The starting design was an antibody Fv, modelled with loops from its heavy and light chains lying across a surface of helices and loops on 3-deoxy-D-manno-octulosonate 8-phosphate phosphatase KdsC from Eubacteriales. All structures and binding effects described here were computed rather than measured.

Target sequence: MKKDFSNIKLFAMDVDGTLTDGKIYIGNDGEVMKAFNAKDGLGIKLLIKKGIVPIIITGRRSKIVTRRCEEIGITVLYQGVRDKADILKNVMAKYDCTPEQTVYIGDDMNDLSAMQTAGITFAPADCAAALLPYVDFVLTQKSGDAPVREAIDIILENRLTLSDYESI

Starting design: VH: EVQLEESGPELVRPGTSVKISCKASGYIFTLQFMGWVKQRPGHGFEWIGDIRPADGTATNNEKFRGKAILTADTSSSTAYMQLSSLTSEDSAVYFCARGLWLSGKSSYWGQGTSVTVSS VL: DIVLTQAAFSNPVTLGASASISCRSSKSLQDILGINLLYWYLQKPGQSPQLLIYQASKRASGAPDRFSGSGSGTDFTLRISRVEAEDVGVYYCAQLAERPITFGGGTKLEIK

A model of the two together, with the target as the first chain:
């Protein structure tokens, strides 16, 4: 296999259109709800167990995202981001990681700059067509239907045993 | 290692059809688009289209609509291109290429299939 | 469709000299972040094309470091420093800025 994922240390992801189906539920007082997939949550816990740092970089500010991160153990969270590439570069410098050790998964053109920064890029099956020239792998799962779990399973393919699942 | 192995040369008569195969190995077949490209001497390369093996969705260059039909068989990791109503204009070398539309950091092309249409 | 124009032949070069190959696009290949979706391929005699340069200036995996790409918008150049005998072949530019994907007509590199 030409691609070797054993050196991956950072797994950066968008929220809307990646961890969710991209629908935004807005009420008079702001955001009302987000729907996350439980399979993505399990996958992220497995990343953490294997020493890979999950990172959320989102342009929106959401207490719902903060709560979800606390629930599944994501400690690296950036909200209200205007320049995703700048944030990702700073995180890479903090963890002393190269692009080849950094995965980014996102779904639309606002992810483009971050995808140019990461060395390994994934997109859900229904990502924006204009994003395709910048994506290494197009996943079979659509946004909100656990595309993040699919990417994680690919990255961790040869590093999981049954006991990994029993402890989370 | 990634390998794309195309079917052998074809000598065919005008008005018939031919089906070219491209067997893929060394990567997850369903995570990459498979493209097809035509090369004729003096005409360079022409993009024919791409197929997404996961769901069989094909996007063809308008120039090749009705001429080329792209399919994929995920159980054998093989992509196919069928050319119909062959004329001398279809005599060319046909390449399959992984991920032409995706990030082009690496190039993975088949060896090419020569198609000769003669009366 | 975006038309890519190349001269059919480069000036012949001696081994070890440098060579330049030009590609002109009928439309800008630059995206909203300033990334140029222009690609350079080499087809050696009897072989499949191999990618040398992606996104106008980035060297593809396995491409020798004597190959470099430059340019933006509509005008692009592939430069080969210290030309070697194995560099003989036809060089094609290609664009992914919009469908359909299109290729230049190719430029043949000759060694004198």
């Amino acid at each position: 296999m030409k691609k070797d994922f054993s050196n991956i240390k950072l797994f950066a992801m968008d929220v809307d259109g990646t961890l969710t189906d991209g629908k935004i539920y807005i009420g008079n007082d702001g955001e009302v709800m987000k729907a996350f997939n439980a399979k993505d949550g399990l996958g992220i816990k497995l990343l953490i167990k294997k020493g890979i740092v999950p990172i959320i970089i989102t342009g929106r500010r959401s207490k719902i995202v903060t709560r979800r991160c606390e629930e599944i153990g994501i400690t690296v969270l950036y909200q209200g981001v205007r320049d995703k590439a700048d944030i990702l570069k700073n995180v890479m410098a903090k963890y002393d990681c190269t692009p080849e050790q950094t995965v980014y998964i996102g779904d639309d053109m606002n992810d483009l700059s971050a995808m140019q920064t990461a060395g390994i890029t994934f997109a859900p099956a229904d990502c924006a067509a204009a994003l395709l020239p910048y994506v290494d792998f197009v996943l079979t799962q659509k946004s909100g239907d656990a595309p993040v779990r699919e990417a994680i399973d690919i990255i961790l393919e040869n590093r999981l045993t049954l006991s990994d699942y029993e402890s989370i | 290692e990634v390998q794309l192995e195309e079917s052998g040369p074809e000598l065919v008569r005008p008005g018939t059809s031919v089906k070219i195969s491209c067997k893929a190995s060394g990567y997850i077949f369903t995570l990459q688009f498979m493209g097809w490209v035509k090369q004729r001497p003096g005409h360079g390369f022409e993009w024919i289209g791409d197929i997404r093996p996961a769901d069989g969705t094909a996007t063809n260059n308008e120039k090749f609509r009705g001429k080329a039909i792209l399919t994929a068989d995920t159980s054998s990791s093989t992509a196919y291109m069928q050319l119909s109503s062959l004329t001398s204009e279809d005599s060319a070398v046909y390449f399959c290429a992984r991920g032409l539309w995706l990030s082009g950091k690496s190039s993975y092309w088949g060896q090419g299939t020569s198609v000769t249409v003669s009366s | 469709d975006i038309v890519l124009t190349q001269a059919a032949f480069s000036n012949p070069v001696t081994l070890g000299a440098s060579a330049s190959i030009s590609c002109r696009s009928s439309k800008s290949l630059q995206d909203i972040l300033g990334i140029n979706l222009l690609y350079w391929y080499l087809q050696k005699p009897g072989q499949s094309p191999q990618l040398l340069i992606y996104q106008a200036s980035k060297r593809a995996s396995g491409a020798p470091d004597r190959f470099s790409g430059s340019g933006s918008g509509t005008d692009f150049t592939l430069r080969i420093s210290r030309v070697e005998a194995e560099d003989v072949g036809v060089y094609y530019c290609a664009q992914l800025a919009e469908r359909p994907i299109t290729f230049g007509g190719g430029t043949k590199l000759e060694i004198k």

Numbering runs sequentially along each chain; binder residues are marked heavy or light, and unmarked residues belong to the target. Heavy Ile28, Leu31 and Phe33 covered nonpolar side chains including Leu132, Phe137 and Ile154, while CDR-H3 ran alongside the stretch from Pro133 to Asp136. Light CDR-L1 rested against Leu112, Gln116 and Tyr134. Each step was compared with the best design so far, called the reference.

The first step combined heavy Gly26Tyr with light Asp31Lys. The glycine had grazed Met1 and Lys2, and the aspartate had hydrogen-bonded to Tyr134. When it came to this pair, predicted binding got much better, and it became the reference. Neither new side chain made more than a glancing contact, but light Ile32 now packed on Met109 and Leu112, and light Ile35 on Leu112. CDR-L1 may have settled more closely against that helix, although neither mutation can be credited alone.

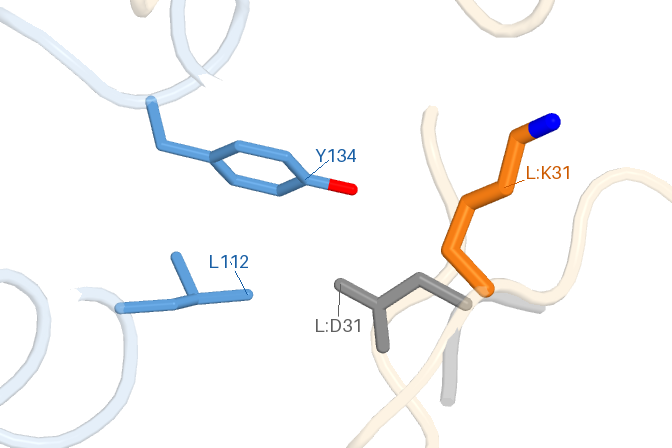
Light Asp31Lys beside Leu112 and Tyr134, with the old side chain gray, the new one orange and the target's residues blue. The close-ups each come from a single predicted structure, whose polar contacts are dashed; the description keeps to bonds found in a majority of the models.

Next came heavy Ile28Tyr in CDR-H1, where the isoleucine had rested on Ile154. As far as predicted binding went, the mutation was beneficial, and it was carried forward. The tyrosine kept that contact, added packing on Lys3, Phe5 and Phe137, and hydrogen-bonded to the Lys3 backbone. A large ring with a polar tip probably suited a site where aromatic side chains lie beside exposed backbone.

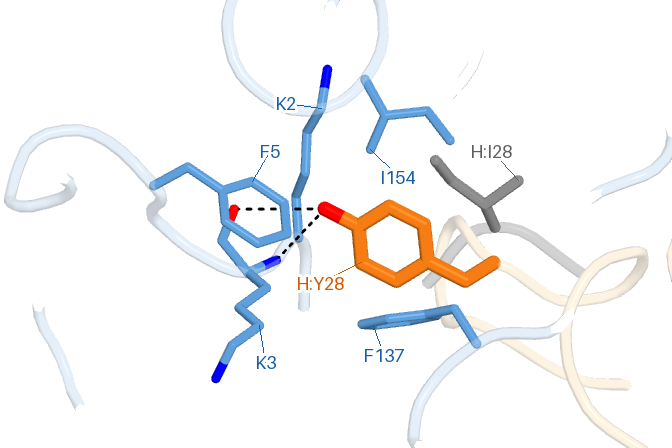
Heavy Ile28Tyr with Lys2, Lys3, Phe5, Phe137 and Ile154.

Heavy Lys105Ser altered a CDR-H3 lysine that formed a salt bridge with Asp136 and a hydrogen bond to the Gly119 backbone. For this mutation, the model expected binding to fall, and the lysine stayed. Serine made neither interaction and only brushed Asp136, presumably because it lacked both the reach and the positive charge.

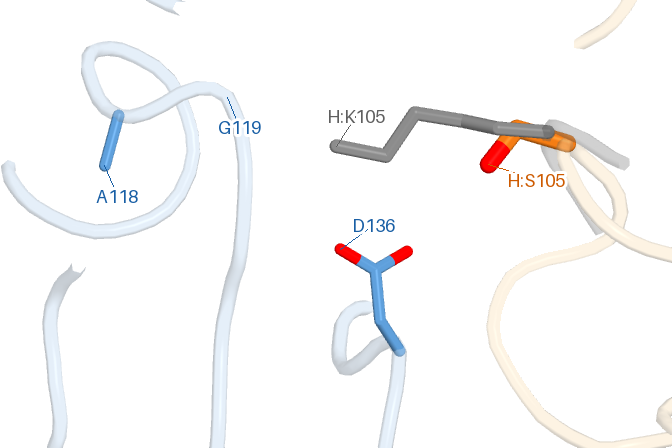
Heavy Lys105Ser with Ala118, Gly119 and Asp136.

Light Ile32Phe enlarged the CDR-L1 residue lying on Met109 and Leu112. With this mutation, predicted binding stayed about where it was, and the reference was unchanged. The ring packed on Met109 but no longer on Leu112, so the added bulk seemed to buy nothing.

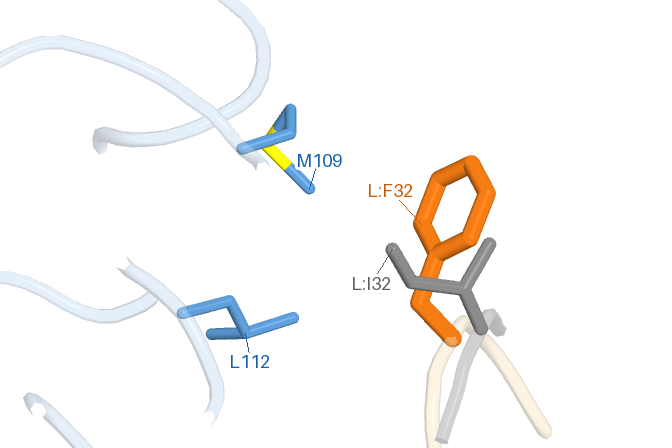
Light Ile32Phe with Met109 and Leu112.

Heavy Leu31Lys replaced a CDR-H1 leucine that packed on Phe137 and Leu139 while its backbone hydrogen-bonded to that of Val138. In terms of predicted binding, the mutation was highly detrimental, and it was discarded. The complex could no longer be placed with confidence, leaving no new contacts to interpret. The likely cause was the cost of burying a charge in a nonpolar patch.

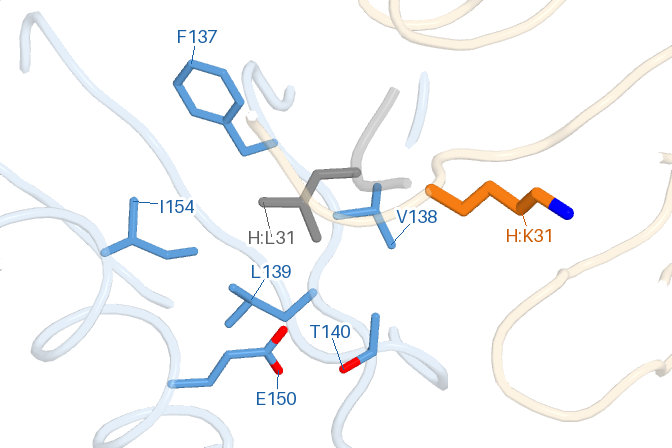
Heavy Leu31Lys with Phe137, Val138, Leu139, Thr140, Glu150 and Ile154.

Heavy Tyr27Gly removed a CDR-H1 ring that leaned on Lys2. Here the model expected binding to hold roughly steady, and the tyrosine was retained. Glycine scarcely reached Lys2, suggesting that this contact near the target's amino terminus was worth little in that reference.

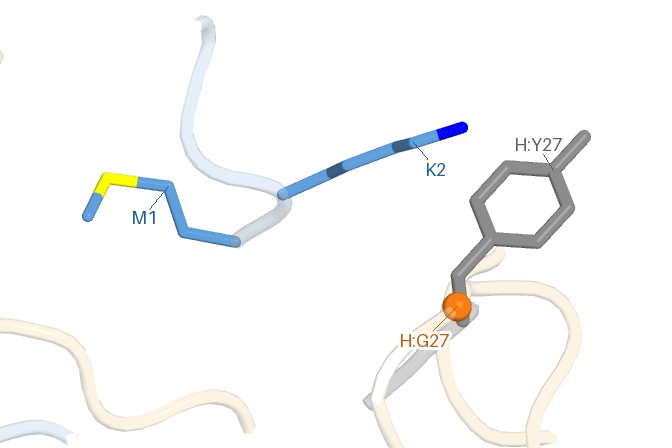
Heavy Tyr27Gly with Met1 and Lys2.

Heavy Tyr28Asp exchanged the ring spanning Lys3, Phe5, Phe137 and Ile154 for a short acid. When it came to this mutation, predicted binding got worse, and it was not adopted. Aspartate lost the packing and the backbone hydrogen bond, keeping only a faint contact with Met1. The nearby target lysines evidently did not compensate for the missing nonpolar surface.

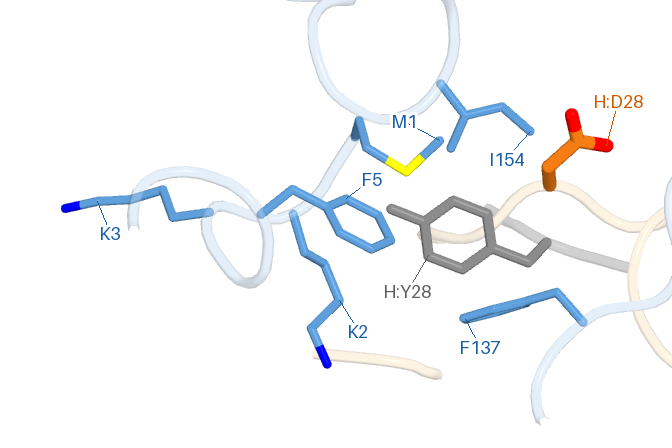
Heavy Tyr28Asp with Met1, Lys2, Lys3, Phe5, Phe137 and Ile154.

Heavy Tyr26Met changed a CDR-H1 side chain that only skimmed Met1. For predicted binding, it was essentially neutral, and the reference stood. Methionine found no lasting contact, which suggested that the ring at this position had contributed little directly.

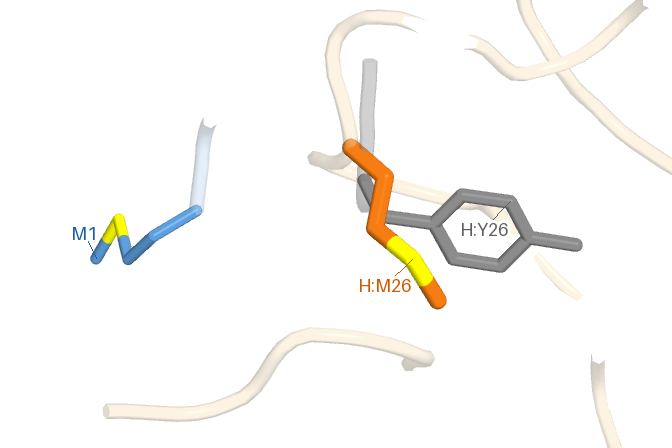
Heavy Tyr26Met with Met1.

The following step paired heavy Tyr28Ser with light Leu37Phe. The tyrosine had covered the patch around Phe5 and Phe137, and the leucine had packed on Tyr134. For the pair, the model expected binding to fall steeply, and both were dropped. Serine barely reached Phe137, whereas the new phenylalanine packed on Pro133 as well as Tyr134. Hydrogen bonds from heavy Arg52 to the Ala125 backbone and from light Gln55 to Gln116 also disappeared. Losing the tyrosine probably mattered, as it had with aspartate, but the effect of the light mutation could not be separated.

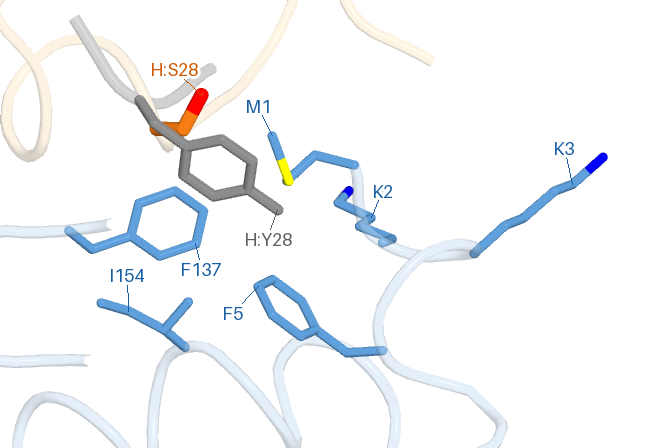
Heavy Tyr28Ser with Met1, Lys2, Lys3, Phe5, Phe137 and Ile154.

Light Ile32Pro returned to the isoleucine that packed on Met109 and Leu112. With this mutation, predicted binding got better, and the design became the reference. Proline touched both residues only lightly, while light Leu37 gained packing on Pro133. These contacts did not readily explain the gain; a subtle change in the shape of the loop was one possibility.

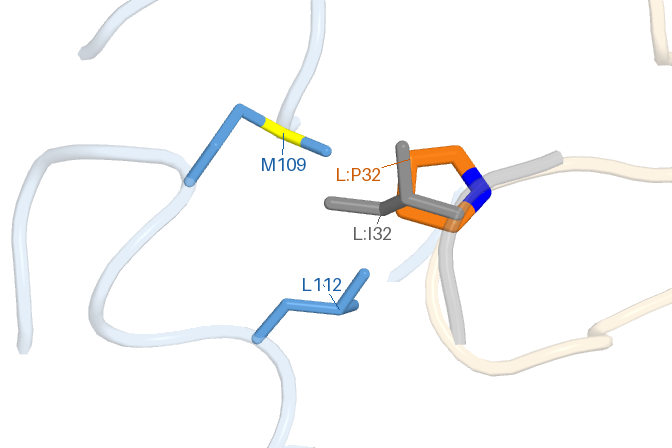
Light Ile32Pro with Met109 and Leu112.

Heavy Leu102Asn was then combined with light Leu96His. The CDR-H3 leucine had packed on Leu132 and Val138, while the CDR-L3 leucine had no stable contact. As far as predicted binding went, the combination was beneficial, and both were kept. Asparagine hydrogen-bonded to the Val135 backbone, and histidine grazed Pro133. CDR-H1 also rearranged its contacts: heavy Tyr27 took over Phe5 from heavy Tyr28 and hydrogen-bonded to the backbone of Ile154, on which heavy Tyr28 no longer packed. An amide is well suited to exposed backbone, but the gain could have come from either mutation or from this wider shift.

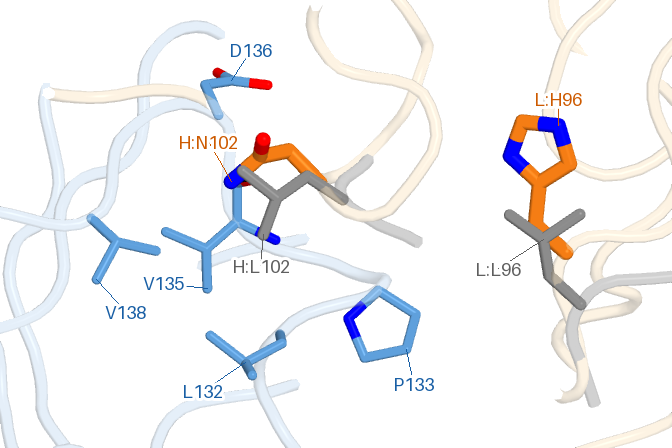
Heavy Leu102Asn and light Leu96His with Leu132, Pro133, Val135, Asp136 and Val138.

Heavy Tyr108His changed a CDR-H3 residue in marginal contact with Met1. For this mutation, the model expected binding to hold about level, and it was not carried forward. Histidine made no persistent contact, as might be expected at the rim of the site. The hydrogen bond from heavy Asn102 to Val135 also vanished, which cautioned against attributing too much to that bond.

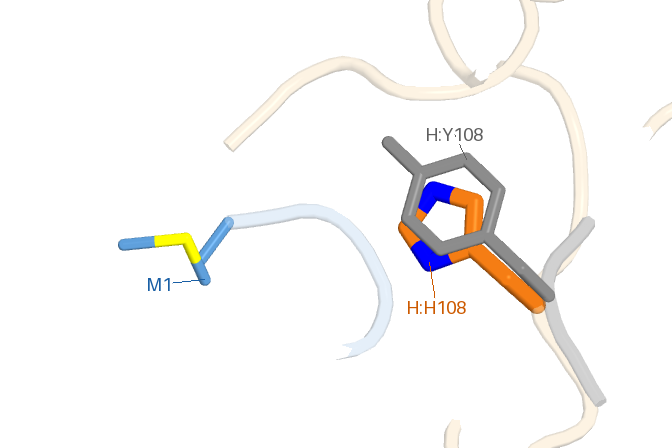
Heavy Tyr108His with Met1.

Light Lys31Asn and light Leu33Ser were introduced together in CDR-L1. The lysine had brushed Tyr134, and the leucine had packed on Leu112 and Ser113. When it came to these mutations, predicted binding got much worse, and neither was kept. Asparagine gained a hydrogen bond to Tyr134, but serine hardly touched Leu112, and heavy Tyr27 lost its hold on Phe5 and Ile154. Uncovering the helix was a plausible cause, though not an isolated one. As with the original aspartate, a hydrogen bond from light position 31 accompanied the weaker prediction.

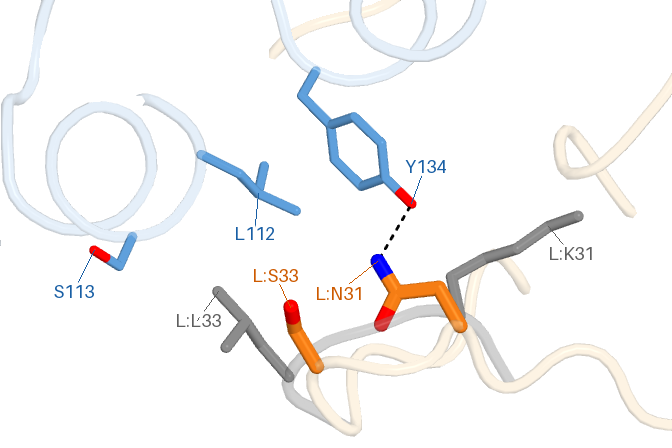
Light Leu33Ser and Lys31Asn with Leu112, Ser113 and Tyr134.

Heavy Lys105Arg came with light Pro32Leu. The lysine had engaged Asp136 and the Gly119 backbone, while the proline lay loosely against Met109, Leu112 and Tyr134. In terms of predicted binding, the pair was about neutral, and the reference remained. Arginine preserved both interactions and added a hydrogen bond to the Ala118 backbone, but brought its charge close to Lys3. Leucine only skimmed Met109 and Leu112. Both replacements appeared tolerable, although opposing effects might have cancelled.

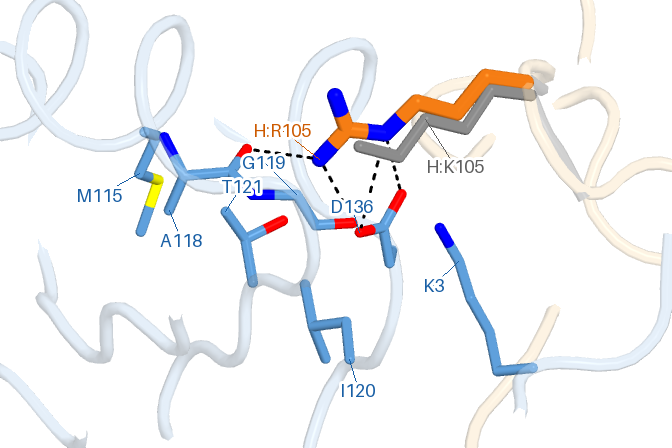
Heavy Lys105Arg with Lys3, Met115, Ala118, Gly119, Ile120, Thr121 and Asp136.

Heavy Tyr28Asp was tried again, now with light Lys58Asn in CDR-L2. The tyrosine still packed on Lys3 and Phe137 and bonded to the Lys3 backbone, and the lysine hydrogen-bonded to Gln116. For this combination, the model expected binding to fall, and it was set aside. Neither shorter side chain kept a steady contact, and heavy Tyr27 again left Phe5 and Ile154. The aspartate had been unfavorable alone, so the loss did not establish a need for the light lysine.

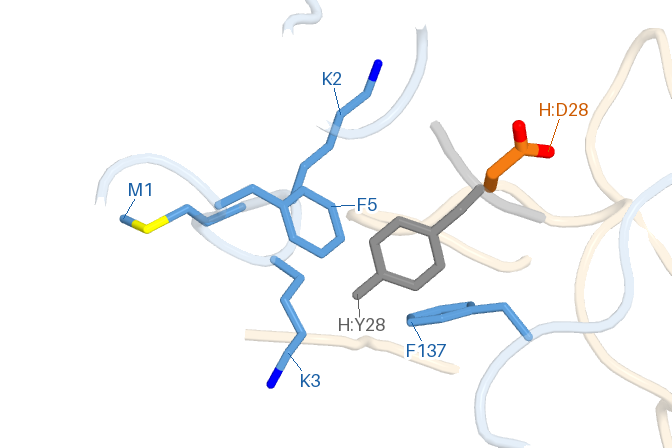
Heavy Tyr28Asp with Met1, Lys2, Lys3, Phe5 and Phe137.

Heavy Asn102Tyr placed a ring where the amide had bonded to the Val135 backbone. With this mutation, predicted binding got worse, and asparagine was retained. Tyrosine packed on Leu132 without making that bond, while Phe5 and Ile154 passed from heavy Tyr27 back to heavy Tyr28. The pattern resembled the earlier one with leucine, suggesting that a compact polar residue let the heavy loops sit more favorably.

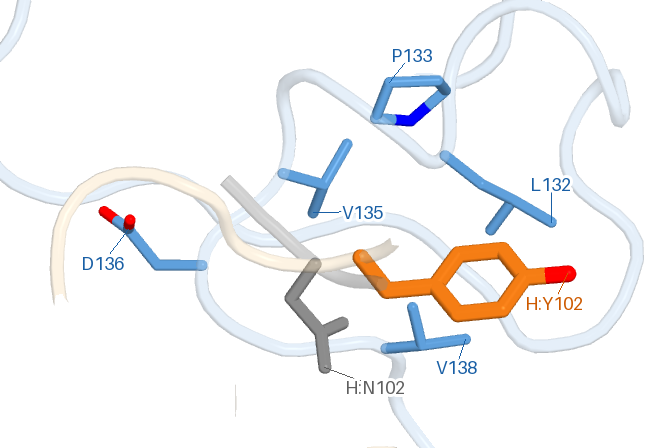
Heavy Asn102Tyr with Leu132, Pro133, Val135, Asp136 and Val138.

The best design overall therefore carried heavy Gly26Tyr, Ile28Tyr and Leu102Asn, together with light Asp31Lys, Ile32Pro and Leu96His. It was predicted to bind far better than the starting design, through a confidently modelled interface.

Final design: VH: EVQLEESGPELVRPGTSVKISCKASYYYFTLQFMGWVKQRPGHGFEWIGDIRPADGTATNNEKFRGKAILTADTSSSTAYMQLSSLTSEDSAVYFCARGLWNSGKSSYWGQGTSVTVSS VL: DIVLTQAAFSNPVTLGASASISCRSSKSLQKPLGINLLYWYLQKPGQSPQLLIYQASKRASGAPDRFSGSGSGTDFTLRISRVEAEDVGVYYCAQHAERPITFGGGTKLEIK

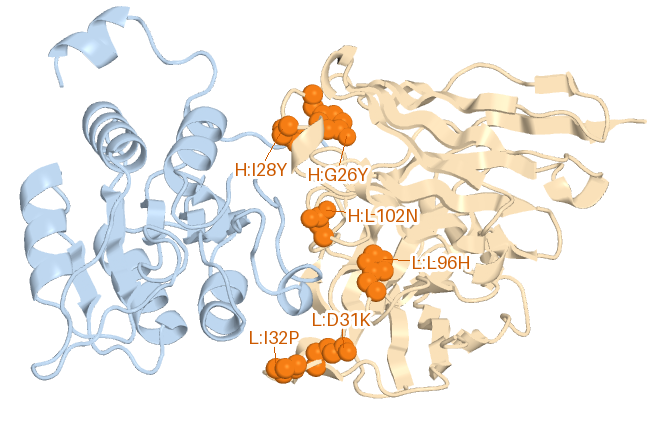
The whole final complex, with the target pale blue, the binder pale orange and side chains that differ from the start as orange spheres.

Taken together, the predictions favored nonpolar cover over the target's Phe5, Phe137, Leu139 and Ile154, supplied by leucine at heavy 31 and tyrosine at heavy 28. Heavy Tyr27 joined them in the final design, although it had been dispensable earlier. Along the Val135 and Asp136 stretch, the predictions favored polar partners: asparagine over tyrosine at heavy 102, and a long cation at heavy 105 reaching both Asp136 and the Gly119 backbone. Against the Leu112 helix, they favored proline over isoleucine at light 32 and, less certainly, a retained leucine at light 33. Heavy 26 and 108 tolerated the replacements tried. The changes to avoid, on these predictions, were a lysine at heavy 31, a short polar residue at heavy 28 or 105, a bulky ring at heavy 102, and trading CDR-L1 packing for a hydrogen bond to Tyr134.